The starting design is a 63-residue helical minibinder that lays its second and third helices against its target, a von Hippel-Lindau disease tumour suppressor beta domain-containing protein from sucking lice (Anoplura). The structures here are modeled rather than measured, so every effect on binding is a prediction.

Target sequence: MLPIRSVNYTESAYVQFQNKTNRKVDILWVNYVGDLKKYGTLQPHESVNVDTYKTHPWIFIDPETGVKMKVGASTIFYPISNAEVVQRLRLNTQRTIRIPIPIRLPLFTLQQISLHSVFSMIKDINDIENLELPLILKQEILKFHQEKNEIISKYEW

Starting design: MKKMTKKELIERLRAVVKKLNDPPDSILNMAIDALIGELENDVDDEELIKEAAEALEELEARQ

Predicted complex (target, then binder):
Amino acid sequence: MLPIRSVNYTESAYVQFQNKTNRKVDILWVNYVGDLKKYGTLQPHESVNVDTYKTHPWIFIDPETGVKMKVGASTIFYPISNAEVVQRLRLNTQRTIRIPIPIRLPLFTLQQISLHSVFSMIKDINDIENLELPLILKQEILKFHQEKNEIISKYEW
Amino acid sequence: MKKMTKKELIERLRAVVKKLNDPPDSILNMAIDALIGELENDVDDEELIKEAAEALEELEARQ
């Protein structure tokens, strides 16, 4: 059973993905069989125009930490079609409206923010043993490494 | 008489978004944000300004 995937290409949608963070953001398209395909990487505060379709899900990942970014309250973005935008606003049906889509960091506690920052600086996971941190926090950083590897391996080969 | 500047139009559209949070209409909110973005980027699109002003009057009347 496929949980999420692109379904068709019948209803055009026009978006501008906006990286509102100080982090890099990988922009991932979920294809027709549910595989993650990397569309590109946004540098901090960079934007990109994307022409897509209503049924096409998009996911946003910090490639250095594996953290899923948010659009609104969700980590999965489903575009609204241009027809819906025009209809809702009663605009000219021939008009194309590009929807700004801000991508933001998820809400984290101060501890979580600090641990993700430390993790993003580590080049060799074995260097965690040299950190002067309590064991429980080292274990959480190791979990971030495992989670990052799981998500990144789905779209980086 | 001119009724509304582009700046005032944008401000009133933002006010509509705040009111639409009870109950939330996320599709309409996103559409209004898109319209605001077009108004901010399209300096001299007088037809867009006219269409947006008409949409605003309709949206406010439904409140």

On the binder's helix 2, Ile27, Leu28, Met30, Ala31, Ala34, Leu35 and Glu38 cover a largely hydrophobic target surface formed by Ile80, Val85, Arg88, Leu89, Ile97 and Ile99. The binder's Asp45 and Glu51 form salt bridges with target Arg95, and its Glu58 pairs with target Arg90.

Q: What does A34I do in helix 2?

A: It is predicted to be deleterious. Binder Ala34 rests against target Ile99, and with isoleucine there is no reliable pose. A branched side chain probably needs more room than this spot offers.

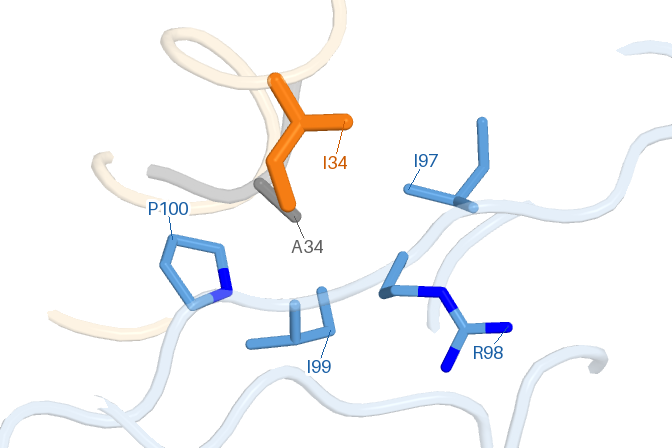
Edit A34I near target Ile97 to Pro100, with the old side chain in gray, the new in orange and target residues in blue. In every panel, a dashed line is a polar contact in that particular model; the text goes by what most predictions agree on, which may be fewer bonds.

Q: How do D25P and I32E fare together?

A: The variant scores below the running best, still the starting design, and has no dependable pose. Binder Asp25, in a loop, had no steady contact, and Ile32 only grazed target Leu89. Either a stiffer loop or a charge beside that leucine could be responsible.

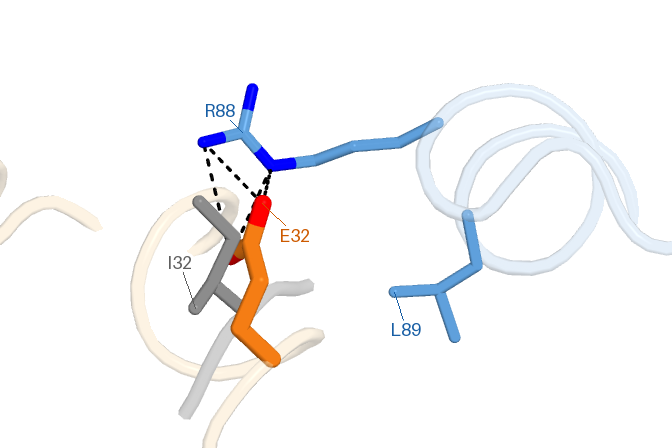
Edit I32E near target Arg88 and Leu89.

Q: What follows from A31W?

A: It underperforms in silico. Binder Ala31 nestles against target Val85 and Leu89, whereas tryptophan leaves the placement uncertain, plausibly because its rings hold the helices apart.

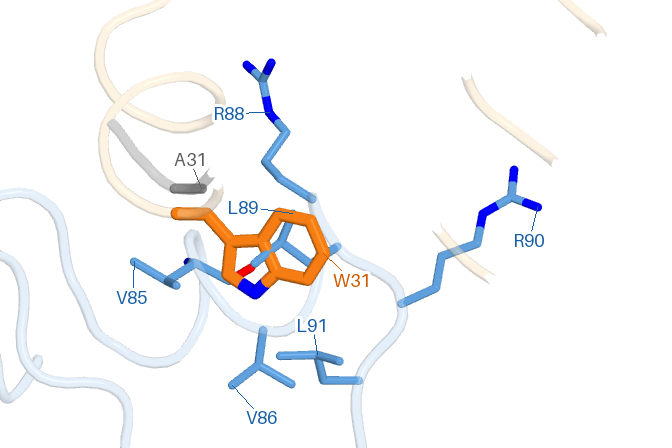
Edit A31W, overlaid on the earlier pose, near target Val85, Arg88 and Leu89.

Q: What about E38Q with A55Y?

A: The pair is predicted to be neutral and is not kept. Binder Gln38 only skims target Ile97, where glutamate packed. On helix 3, Tyr55 reaches farther than alanine, touching target Leu89 and Arg90 and hydrogen-bonding to the Arg88 backbone. The gain and loss may cancel.

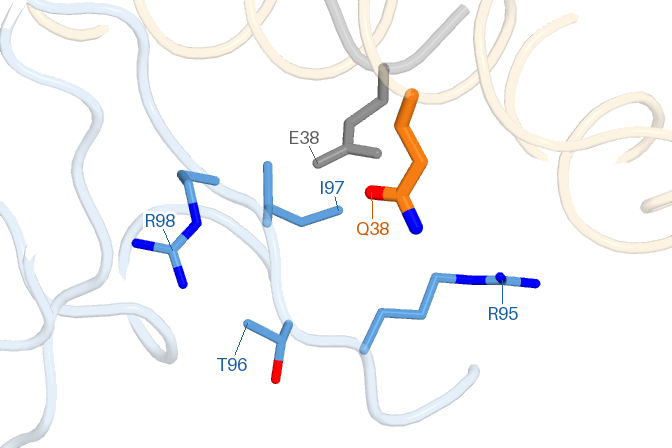
Edit E38Q near target Thr96, Ile97 and Arg98.

Q: How does L35F compare?

A: The calculation disfavors it. Binder Leu35 packs against target Leu89, but phenylalanine yields no trustworthy pose. Both are hydrophobic, so size or shape is the likely problem.

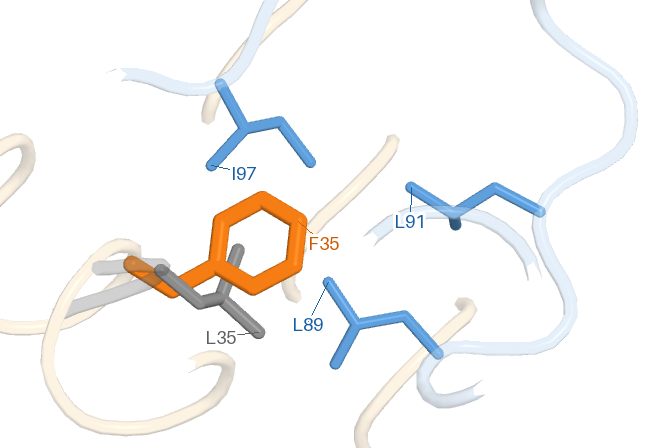
Edit L35F near target Leu89, Leu91 and Ile97.

Q: What comes of L28V plus E38D?

A: The variant scores below the running best and cannot be placed with confidence. Binder Leu28 lay along target Arg88, and Glu38 against target Ile97. Both replacements are shorter and less suited to a helix, and either might matter.

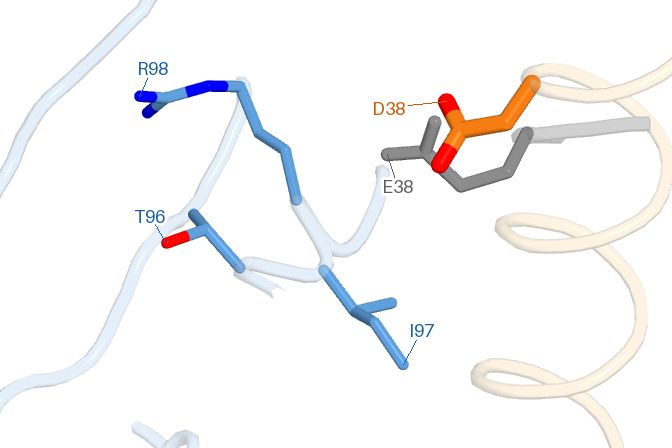
Edit E38D near target Thr96, Ile97 and Arg98.

Q: And L35Y with E51L?

A: This is predicted to be deleterious, with no settled pose. Tyrosine puts another ring where binder Leu35 met target Leu89, while leucine cannot replace the salt bridge from binder Glu51 to target Arg95.

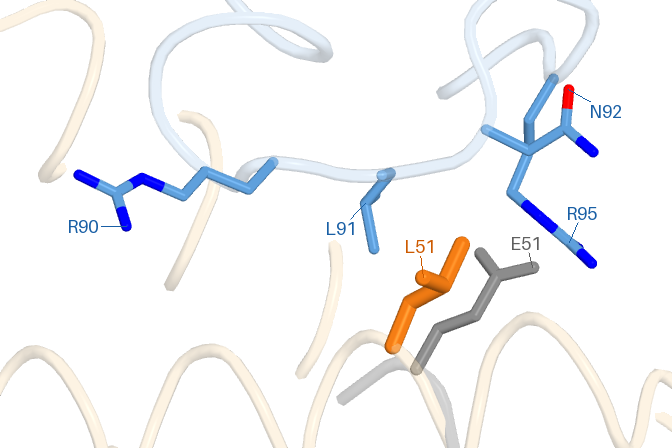
Edit E51L, overlaid on the earlier pose, near target Asn92 and Arg95.

Q: Where do I32L and E51I land?

A: They underperform in silico, again without a reliable pose. The swap at binder position 32, beside target Leu89, is conservative, so losing the charge partner of target Arg95 is the likelier cause, though it is not isolated.

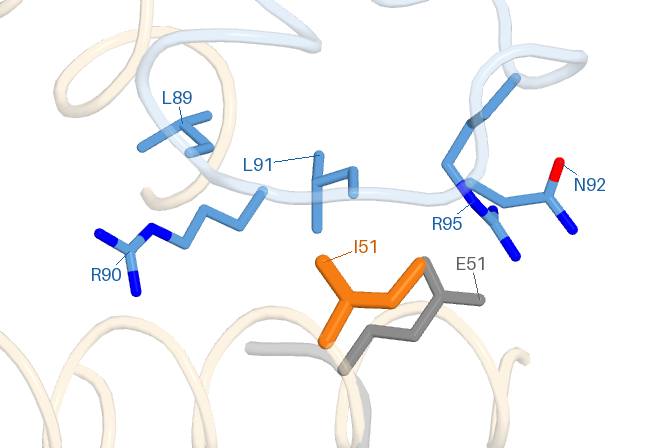
Edit E51I, overlaid on the earlier pose, near target Leu91, Asn92 and Arg95.

Q: What does A34G do?

A: It scores far above the starting design and becomes the running best. Alanine pressed on target Ile99, whereas glycine lightly skims the stretch from Ile97 to Pro100, and binder Asp33 now reaches target Pro100. Glycine usually costs helix stability, but here it seems to let the helix settle closer, which fits the isoleucine result.

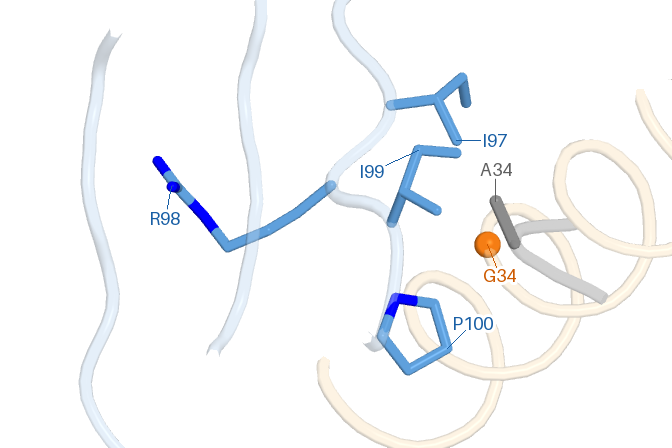
Edit A34G near target Ile97, Arg98, Ile99 and Pro100.

Q: What is the effect of I32W?

A: It is strongly disfavored by the calculation. Tryptophan packs on target Leu89, which isoleucine only brushed, but binder Ile27 loses target Arg88 and binder Met30 loses target Ile80. Despite new contacts at target Leu91 and Asn92, the bulk appears to lever the start of helix 2 away.

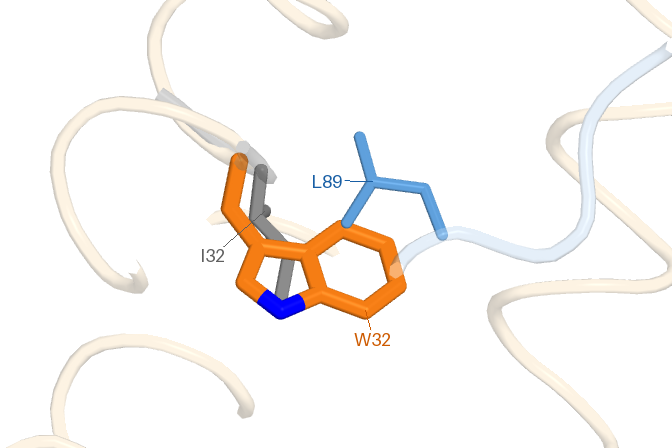
Edit I32W beside target Leu89.

Q: How do A31F and E58D perform?

A: They score below the running best. Binder Phe31 adds target Ile80 and Arg88 to alanine's contacts, but binder Ile27 loses those same residues, suggesting displacement. The shorter Asp58 still touches target Arg90 but loses the salt bridge. Either edit could carry the cost.

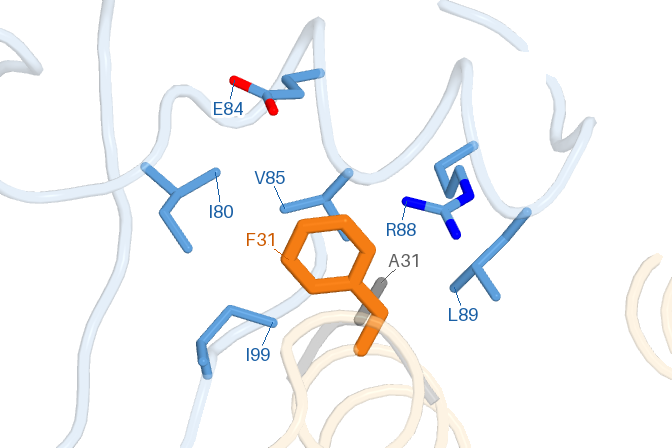
Edit A31F near target Ile80, Val85, Arg88 and Leu89.

Q: What about E38I alongside E51D?

A: The combination is predicted to be deleterious. Binder Ile38 still meets target Ile97 but lacks the hydrogen bond that glutamate makes to the Arg98 backbone in the running best. Binder Asp51 trades the salt bridge to target Arg95 for hydrogen bonds with Asn92 and Thr93, which apparently do not make up for the losses.

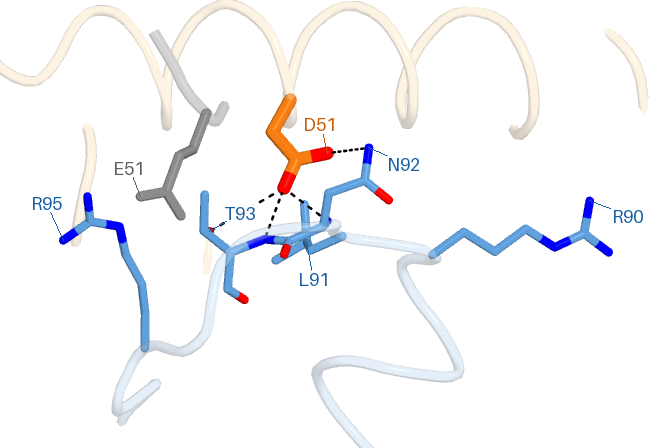
Edit E51D near target Asn92, Thr93 and Arg95.

Q: What happens with D25R and E51S?

A: The variant underperforms in silico. In the running best, binder Asp25 pairs with target Arg88 and Glu51 with target Arg95, and both salt bridges disappear. Ser51 bonds to the target's Asn92 backbone and binder Glu38 takes over Arg95, seemingly an incomplete repair.

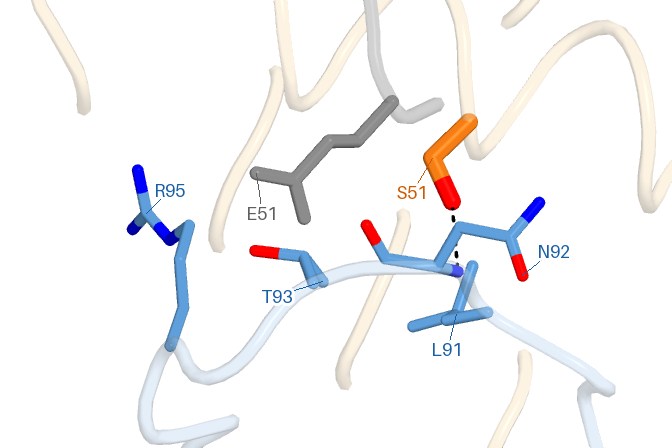
Edit E51S near target Asn92 and Arg95.

Q: How does D33N with G37Y turn out?

A: It is predicted to be beneficial, and both edits join the running best. Binder Gly37 had no steady contact, while tyrosine lies against target Gln16, Arg98 and Pro100 and hydrogen-bonds to Gln16. Asn33 touches target Pro100 less than aspartate did. The ring's added surface is the plausible source, though the edits are not separated.

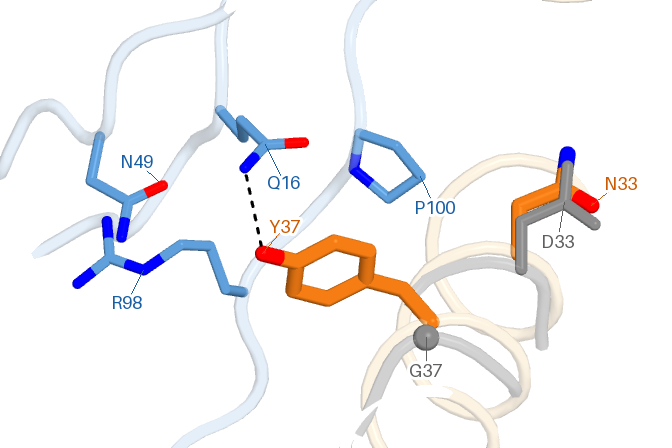
Edits G37Y and D33N near target Gln16, Arg98 and Pro100.

Q: What do Y37F and A55V change?

A: They score level with the running best, which stays. Binder Phe37 keeps the ring's packing without the hydrogen bond to target Gln16, and Val55 sits more firmly on target Leu89 than alanine did. The hydroxyl looks dispensable, unless valine offsets its loss.

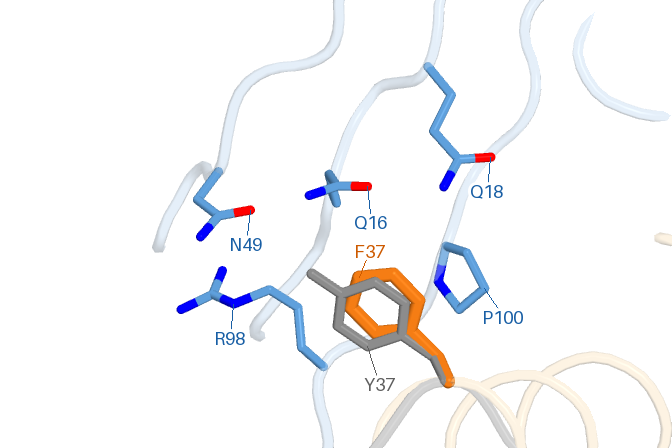
Edit Y37F near target Gln16, Arg98 and Pro100.

Q: What results from G34A and R62N?

A: The calculation disfavors the pair. Binder Ala34 again meets target Ile99, and Tyr37 loses target Arg98, consistent with a methyl group propping the helix away. Binder Asn62 also gives up arginine's hydrogen bond to the target's Arg88 backbone, so the cost may be shared.

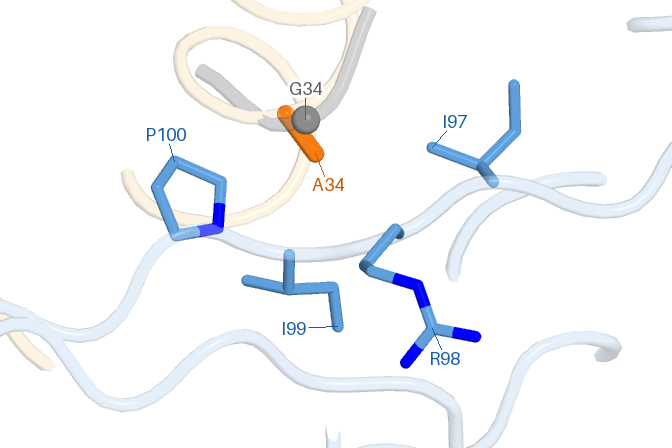
Edit G34A near target Ile97, Arg98, Ile99 and Pro100.

Q: How do K19G and I27L fare?

A: They outperform the running best in silico and are both kept. Binder Leu27 retains isoleucine's contacts with target Ile80 and Arg88 and adds Glu84. Binder Leu28 regains target Arg88, and Met30 reaches target Ile101. Leucine's shape may seat the helix better, while contacts cannot explain any role for binder position 19, in helix 1 away from the interface.

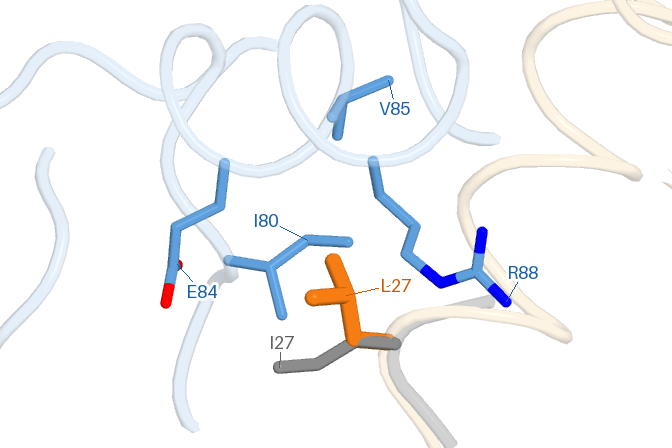
Edit I27L near target Ile80, Glu84 and Arg88.

Q: What do P24G and L28Q do?

A: They score below the running best. Binder Gln28 hydrogen-bonds to target Arg88 in place of leucine's packing, and Gly24 drops proline's faint touch on target Gly72. Binder Leu27 loses target Glu84, and Met30 loses target Phe77 and Ile101. A floppier loop or the polar swap may loosen this end.

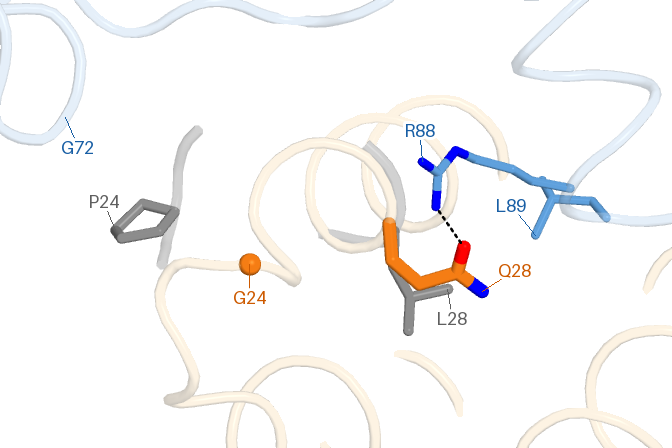
Edits L28Q and P24G near target Gly72, Arg88 and Leu89.

The overall best design carries K19G, I27L, D33N, A34G and G37Y. It scores far above the start, and its interface is predicted with confidence.

Final design: MKKMTKKELIERLRAVVKGLNDPPDSLLNMAINGLIYELENDVDDEELIKEAAEALEELEARQ

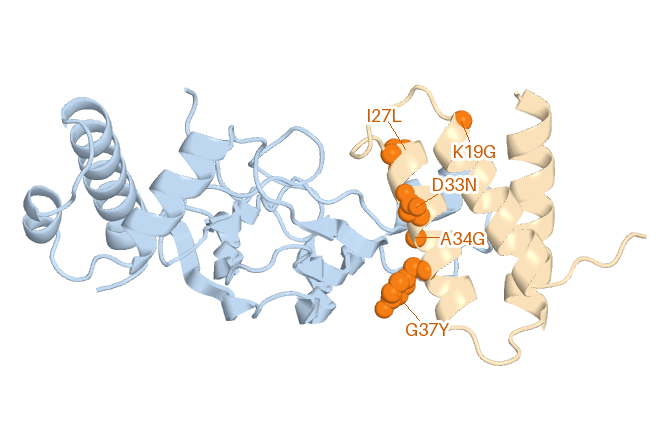
The final complex, with the target in pale blue, the binder in pale orange and side chains that differ from the start as orange spheres.

The predictions favor a binder whose helix 2 lies close against this target. The clearest preference is for glycine at binder position 34, facing target Ile97 to Pro100, with an aromatic ring at 37 apparently useful against target Gln16, Arg98 and Pro100. Binder Leu27, Leu28, Met30, Ala31 and Leu35 supply small or flexible hydrophobic side chains for the patch around target Ile80, Val85, Arg88 and Leu89.

The favored designs also keep binder Glu38 by the target's Arg98 backbone, Asp45 and Glu51 by target Arg95, and Glu58 by target Arg90, though none is tested alone. Binder position 55 appears tolerant. The calculations argue against aromatic bulk at binder positions 31, 32 and 35, any side chain at 34, and replacing Glu51, even when the substitute makes new contacts.